# Fitting a minibinder to a PqqD family protein

The surface this binder covers is a small β-sheet on a PqqD family protein from Pseudomonadota, together with neighboring loops and part of a helix. The 87-residue minibinder pairs its opening strand with the sheet's edge and lays its helices across the face.

Target: MDGFMNAVTRFHRPRWVIARVIDDKTVLYQADSGEVFYLEGTAVAMWRWIAERDDFTMDDLAQAMSAAFAGDPDQMRAEIKTFIDDLVEQSLLHIGEAAACR

Starting binder: MIIPMTLEELFEIEDMTEKVAELVKMVLEIHNMPAEEAREILEKLRRMLREIARRGVSRREAALVDFLEEIAEAILERKEEEEEEEQ

The predicted pose of the binder on its target:
Amino acid sequence: MDGFMNAVTRFHRPRWVIARVIDDKTVLYQADSGEVFYLEGTAVAMWRWIAERDDFTMDDLAQAMSAAFAGDPDQMRAEIKTFIDDLVEQSLLHIGEAAACR
Amino acid sequence: MIIPMTLEELFEIEDMTEKVAELVKMVLEIHNMPAEEAREILEKLRRMLREIARRGVSRREAALVDFLEEIAEAILERKEEEEEEEQ
């Protein structure tokens, strides 16, 4: 897999990511890399939604955000894709295999 | 938006006491320890965190202290798993 996501790609939080809300921001720590990240703006709401479940697809998050926020759906999906791509790049999310059925 | 930073940079942004600064240094040292030594330091760190919390810290300071404890536990668990994989 060359890192390109497909329609059925599922994402999940890795075990080594620690999250805490501090002053209405979400702070993340990745214990493998030793790096800290913080989220602000709509990213806080997106991560909160992600944290409430074991795994999800990009469409799941897009549907949830469309219900919560008004705006251009195409721009919303592009922002979500950028956010997910960043999280995967930083190992704050991992990609599961789409072929497995549970 | 995702904003990367170091642990030291995070705690320079947050208002903190001298004792919290010492705890940050302990957490950073755990990165470089074998798991058994890190476990001993984690127990000392937990005692210090409870003493700081008991003196009546702000909600922000309590959240930072809790975050440090969780970070230290995650580092230890990762070290233990890594050592098992290498053996």

All structures and binding outcomes here are computed, not measured. Each step makes substitutions in the reference, the best binder so far, which is initially the starting design.

## The sheet and its charged border

Step 1. Binder Pro4 rests on target Phe37, while binder Glu77 forms a salt bridge with target Arg15 and touches Trp16. What follows from P4V with E77D?

Prediction: The variant is far inferior by the score and cannot be placed reliably on the target. The shorter aspartate may reach Arg15 poorly, but either substitution could be responsible.

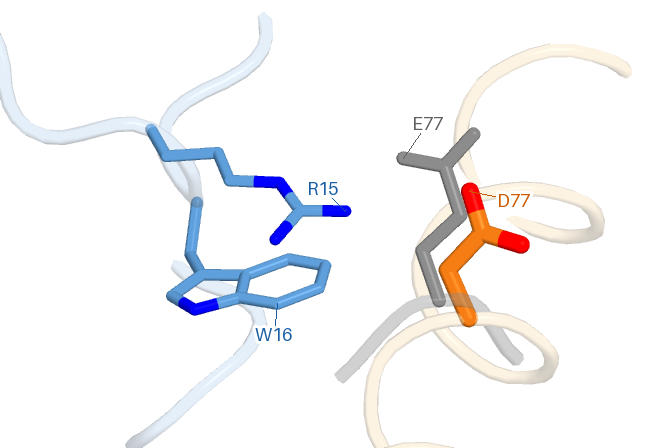
E77D beside target Arg15 and Trp16, with the old side chain gray, the new one orange and target residues blue. In every panel, a dashed line is a polar contact in that particular model; the text counts only contacts that most of the models share.

Step 2. Binder Glu14 lies near the similarly charged target Asp23, and binder Glu81 pairs with target Arg15 while touching Trp16. How do E14A and E81R fare?

Prediction: Predicted binding is reduced. Ala14 makes no lasting contact, and Arg81 still touches Trp16 but brings positive charge beside Arg15. That repulsion probably outweighs any relief near Asp23.

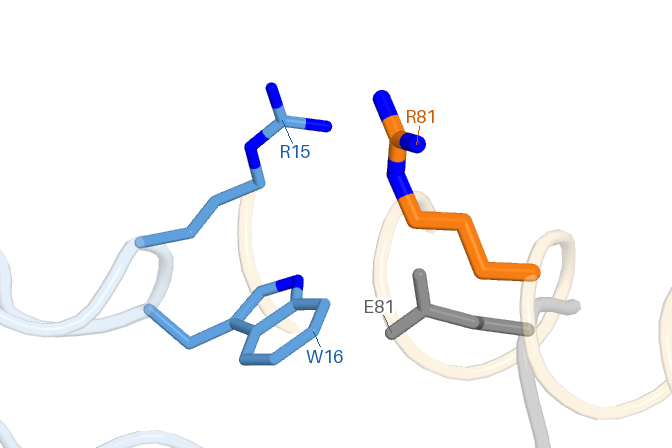
E81R with target Arg15 and Trp16.

Step 3. Leu10, in the binder's first helix, sits against target Val27 and Val36. What does L10K do?

Prediction: Predicted affinity decreases. Lys10 touches Val27 and target Tyr38 but leaves Val36, and binder Met1 loses its backbone hydrogen bond to target Glu40. A charged side chain likely suits this hydrophobic patch poorly.

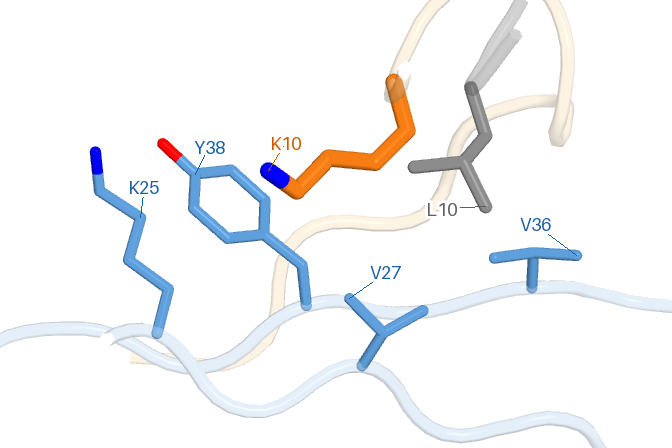
L10K among target Lys25, Val27, Val36 and Tyr38.

Step 4. Binder Ile3 lies against target Tyr38 and Glu40, binder Glu14 is near target Asp23, and binder Arg78 touches target Trp16 and pairs with Asp32. What about I3Y, E14Q and R78H?

Prediction: This is expected to be a weaker binder. Tyr3 adds a hydrogen bond to Glu40, Gln14 only grazes Asp23, and His78 trades the Asp32 salt bridge for a hydrogen bond. The lost charge pair is one plausible cause.

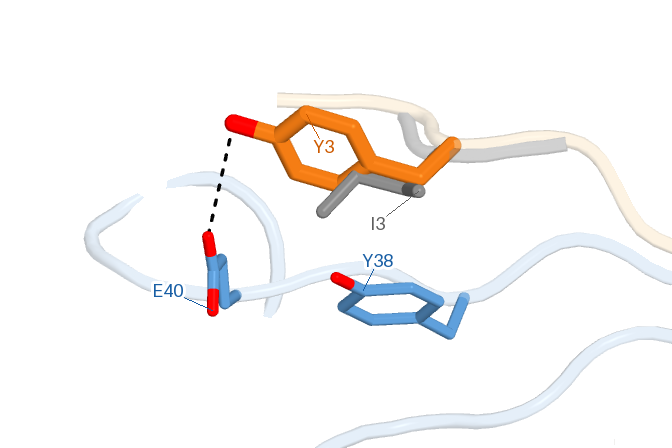
I3Y beside target Tyr38 and Glu40.

## The face beneath the fourth helix

Step 5. Binder Arg60 touches target Ile22 and pairs with Asp23, while binder Glu70 touches target Ile18 and pairs with Arg20. What comes of R60A and E70F?

Prediction: Predicted binding is greatly reduced, and no dependable bound arrangement emerges. Neither replacement can form a salt bridge, which may explain the decline.

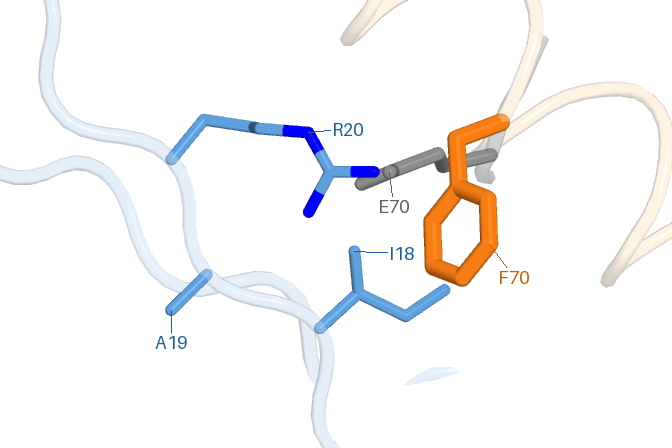
E70F near target Ile18, Ala19 and Arg20.

Step 6. Binder Phe67 covers target Ile18, Ala19, Arg20, Val27 and Tyr29. On the same helix, Glu70 and Arg78 pair with target Arg20 and Asp32. How do F67W, E70D and R78K compare?

Prediction: Predicted affinity increases, and this becomes the reference. Trp67 keeps the old ring's contacts, reaches target Leu28 and Val36, and hydrogen-bonds to the Ile18 backbone. Asp70 and Lys78 preserve the salt bridges. The broader indole ring, with its NH donor, is a likely contributor, though the step does not isolate it.

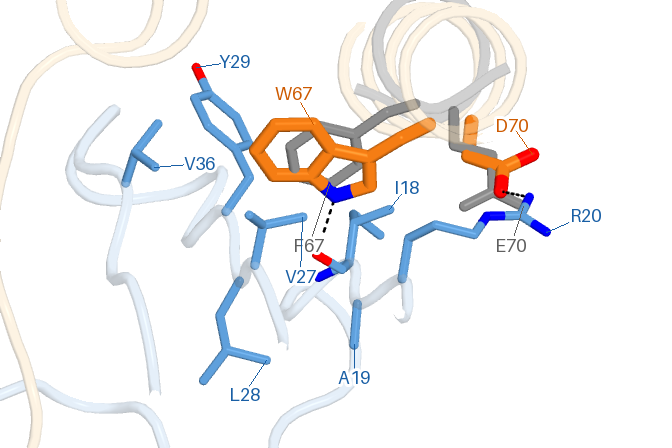
F67W and E70D with target residues including Ile18, Arg20, Val27 and Tyr29.

Step 7. Binder Leu10 now contacts target Val27, Val36 and Tyr38. What is the effect of L10Y?

Prediction: The design is inferior by the score. Of those partners, Tyr10 retains only Val27. Together with the lysine result, this suggests that the patch prefers a compact, nonpolar side chain.

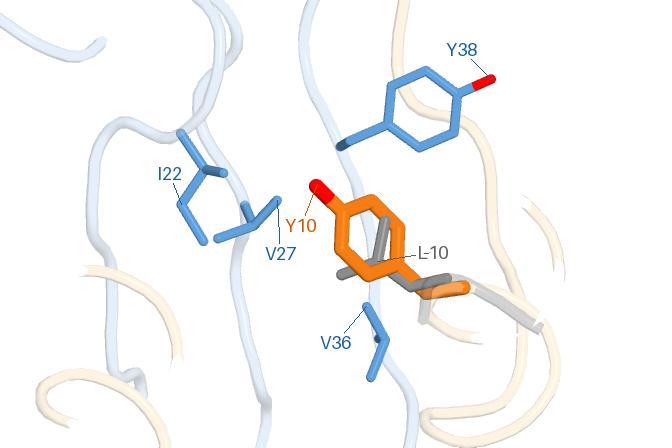
L10Y among target Ile22, Val27, Val36 and Tyr38.

Step 8. Thr6, in a binder loop, skims target Val36, whereas binder Trp67 spreads across the sheet. Where do T6V and W67D lead?

Prediction: Predicted affinity decreases sharply, leaving no trustworthy model of the complex. Putting a small acid on a hydrophobic face is the likelier cause, although T6V may contribute.

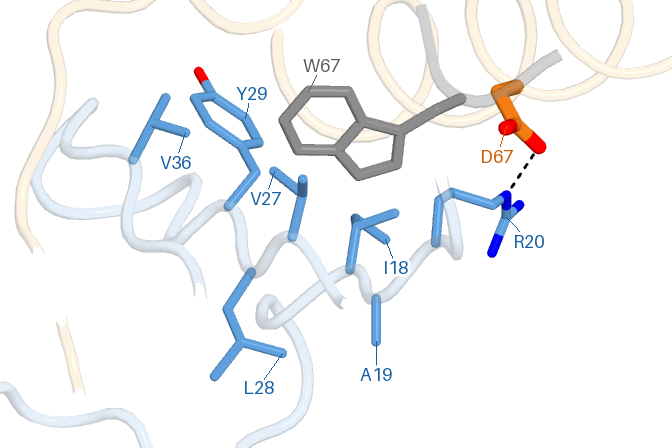
W67D with target residues including Ile18, Val27, Tyr29 and Val36.

Step 9. His31, in the binder's second helix, hydrogen-bonds to target Tyr29. Binder Trp67 covers the sheet, and its neighbor Asp70 pairs with target Arg20. What happens with H31W, W67I and D70Q?

Prediction: A weaker binder is expected. Trp31 touches target Ala31, Ser33 and Gly34 but lacks the Tyr29 bond. Ile67 reaches only target Arg20 and Val27. Gln70 hydrogen-bonds to Arg20, whose salt bridge passes to binder Asp66. Thinner coverage of the sheet may account for part of the loss.

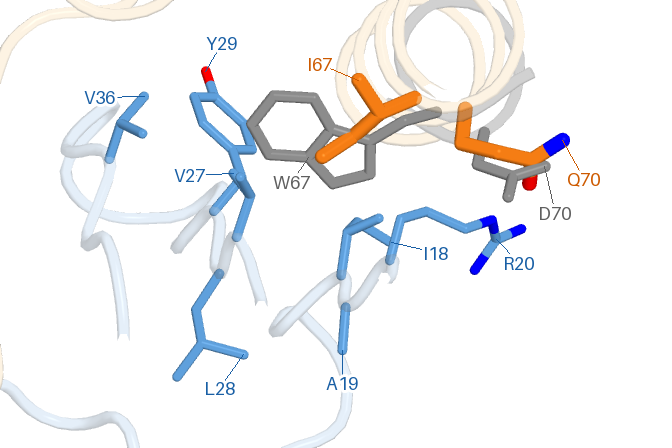
W67I and D70Q with target residues including Ile18, Arg20, Val27 and Tyr29.

Step 10. Binder Ile2 nestles among target Phe37, Leu39, Phe83, Asp86 and Leu87. Binder Ile71 contacts target Ile18 and Tyr29, and binder Glu77 pairs with target Arg15. How do I2L, I71L and E77Q turn out?

Prediction: By the score, the result is far inferior, and its placement is uncertain. Leucine branches differently from isoleucine and glutamine lacks a charge, so shape, electrostatics or both could matter.

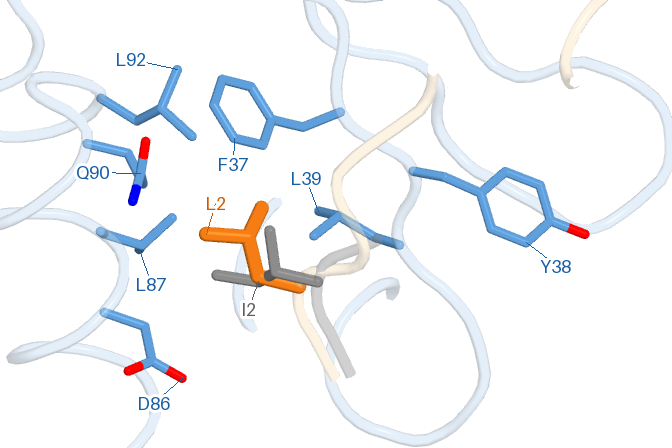
I2L with target residues including Phe37, Leu39, Asp86 and Leu87.

Step 11. Binder Asp70 pairs with target Arg20, next to where binder Ile71 meets target Ile18 and Tyr29. What do the aromatic substitutions D70F and I71W bring?

Prediction: This is expected to be a much weaker binder, with no reliable docking geometry. Phenylalanine cannot keep the salt bridge, and the added rings may crowd binder Trp67.

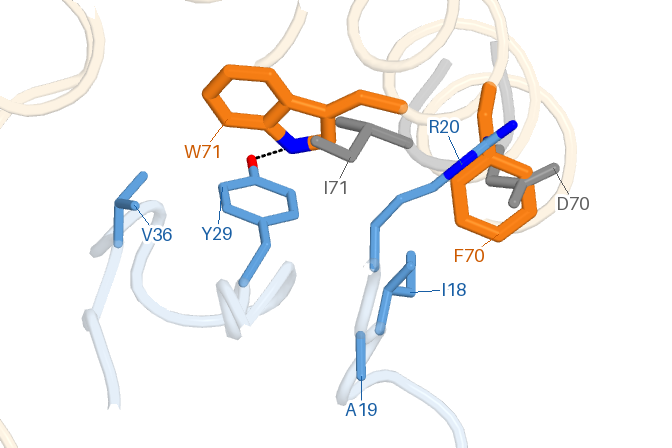
I71W and D70F near target Ile18, Ala19, Arg20, Tyr29 and Val36.

Step 12. Binder Arg60 meets target Ile22 and Asp23, while binder Ile71 leans on target Ile18 and Tyr29. What if R60I and I71K move the positive charge along the helix?

Prediction: Predicted binding is strongly reduced, and the new contacts cannot be assigned. Plausibly, Asp23 is left without a partner while lysine's charge lands on a nonpolar surface.

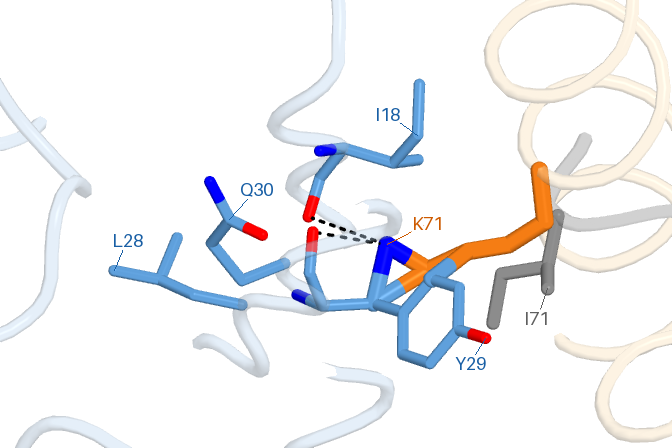
I71K beside target Ile18, Leu28, Tyr29 and Gln30.

## The edge strand and the loops

Step 13. Binder Pro4 touches target Phe37, and binder Leu10 covers target Val27, Val36 and Tyr38. Binder Lys78 lies along target Trp16 and Ala31 and pairs with Asp32. What results from P4V, L10A and K78Q?

Prediction: Predicted affinity decreases steeply, and the binder finds no convincing position. Less hydrophobic bulk and a missing charge could both contribute, as could the valine shared with step 1.

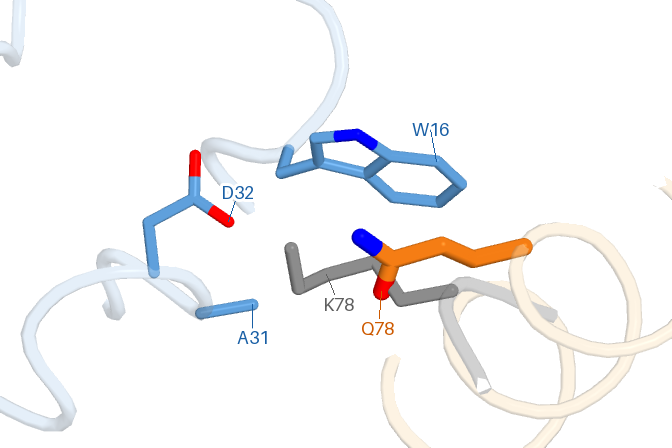
K78Q with target Trp16, Ala31 and Asp32.

Step 14. On the binder's strand, Ile2 sits between the target's sheet edge and helix, and Pro4 touches target Phe37. How does the design respond to I2M and P4R?

Prediction: It is superior by the score and becomes the reference. Met2 keeps target Phe37, Leu39 and Asp86 but gives up Phe83 and Leu87. Arg4 retains Phe37 and adds a salt bridge to target Glu35. That pairing may help, though the two substitutions are not tested separately.

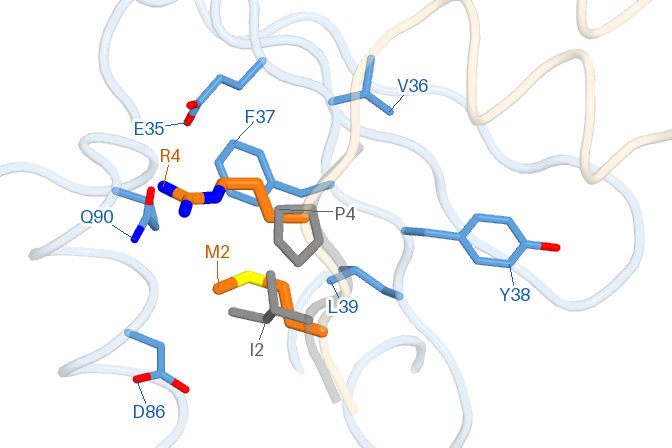
I2M and P4R with target residues including Glu35, Phe37, Leu39 and Asp86.

Step 15. Binder His31 hydrogen-bonds to target Tyr29. What does H31R do on its own?

Prediction: Predicted binding is improved, and the substitution joins the reference. Arg31 keeps the Tyr29 bond and adds another to the backbone of target Ala31, while binder Ile75 settles against Tyr29. Arginine's length and multiple donors probably let it span both partners.

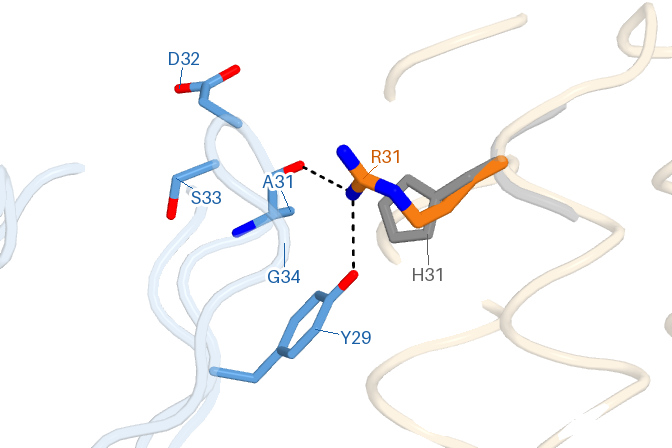
H31R near target Tyr29, Ala31, Asp32, Ser33 and Gly34.

## The rims of the site

Step 16. Binder Leu10 lies on target Val27, Val36 and Tyr38, and binder Arg60 pairs with target Asp23. Binder Ala63 just brushes target Arg20, Val21 and Ile22. What follows from L10Y, R60W and A63S?

Prediction: A far weaker binder is expected. Tyr10 has no stable contact, Trp60 loses the salt bridge, and Ser63 remains peripheral. Binder Met1 and Met2 also lose contacts along the sheet edge, suggesting that the larger rings disturb the overall fit.

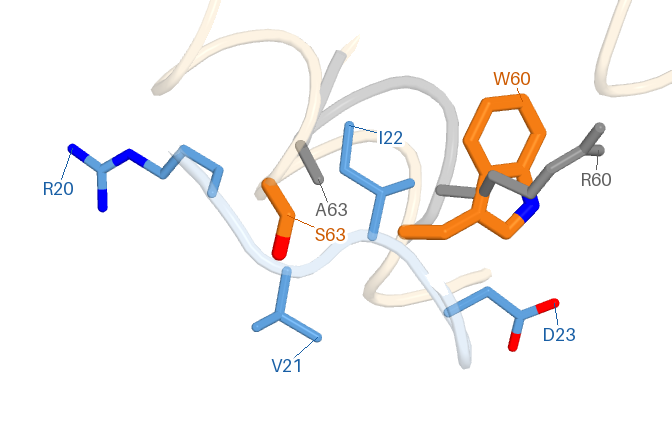
R60W and A63S beside target Arg20, Val21, Ile22 and Asp23.

Step 17. Binder Met5 bonds to the backbone of target Val36 and rests on Val36 and Tyr38. Binder Asp66 hardly reaches target Arg20, and binder Lys78 pairs with target Asp32. How do M5S, D66A and K78E fare?

Prediction: Predicted binding is greatly reduced. Ser5 keeps only the backbone bond, Ala66 touches Arg20, and Glu78 puts negative charge beside Asp32. Binder Glu77 also loses its salt bridge to target Arg15. Lost packing and charge repulsion probably combine.

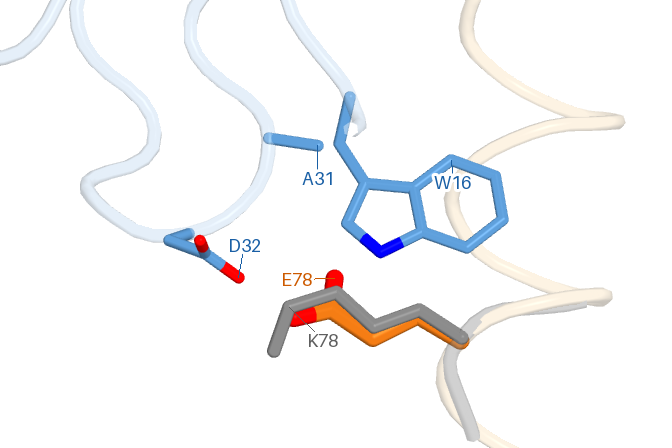
K78E with target Trp16, Ala31 and Asp32.

Step 18. Binder Ala63 lies at the fringe of target Arg20, Val21 and Ile22, while binder Ala74 sits against target Trp16 and Ile18. What about A63D and A74E?

Prediction: Predicted affinity decreases. Asp63 gains no firm contact, and Glu74 keeps alanine's partners. Binder Glu77 and Lys78 lose their packing against target Trp16 and Asp32, respectively, perhaps because the larger side chain at 74 displaces them.

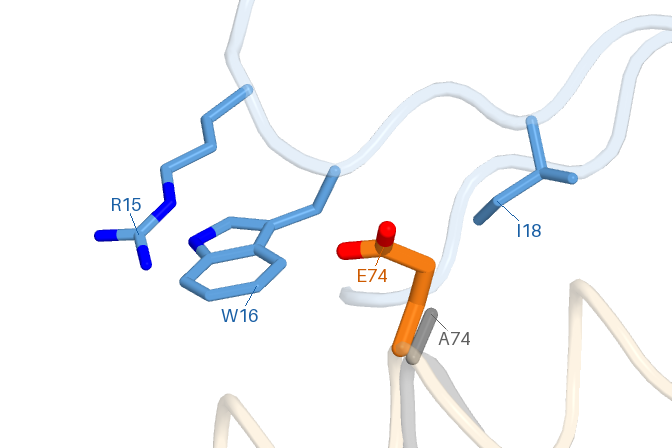
A74E near target Arg15, Trp16 and Ile18.

## The interface as a whole

The best design is the reference from step 15, carrying I2M, P4R, H31R, F67W, E70D and R78K. It is far superior to the start by the score, and its interface is modelled with confidence.

Final binder: MMIRMTLEELFEIEDMTEKVAELVKMVLEIRNMPAEEAREILEKLRRMLREIARRGVSRREAALVDWLEDIAEAILEKKEEEEEEEQ

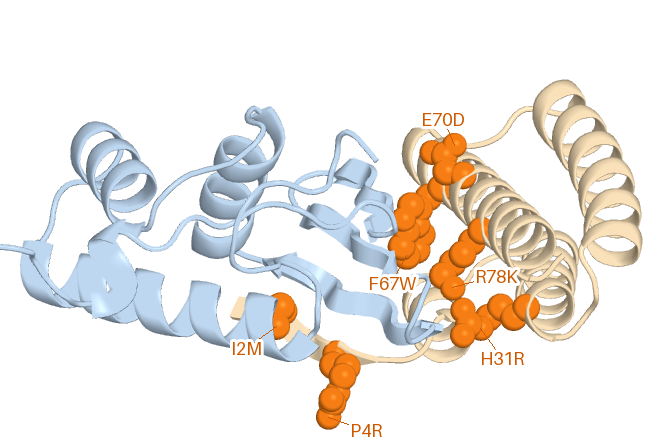
The final complex, with the target pale blue, the binder pale orange and side chains that differ from the start as orange spheres.

At the sheet edge, the predictions favor a binder strand whose residues 1, 3 and 5 make backbone bonds to target Glu40, Tyr38 and Val36, with hydrophobic side chains at 2 and 5. Binder Arg4 fits beside target Glu35 and Phe37, although its salt bridge is absent from the final model.

On the face, they favor leucine at binder position 10, tryptophan at 67, isoleucine at 71 and alanine at 74, with arginine at 31 bonding to target Tyr29 and Ala31. Around the rim, they favor complementary charges: positive at binder 60 and 78 for target Asp23 and Asp32, and negative at binder 70 for target Arg20 and at 77 and 81 for target Arg15.

The predictions disfavor lysine or tyrosine at 10, small or charged replacements at 67 and 71, and removing or reversing the rim charges. Only positions 10 and 31 are tested alone, so the other preferences are inferred from combined substitutions.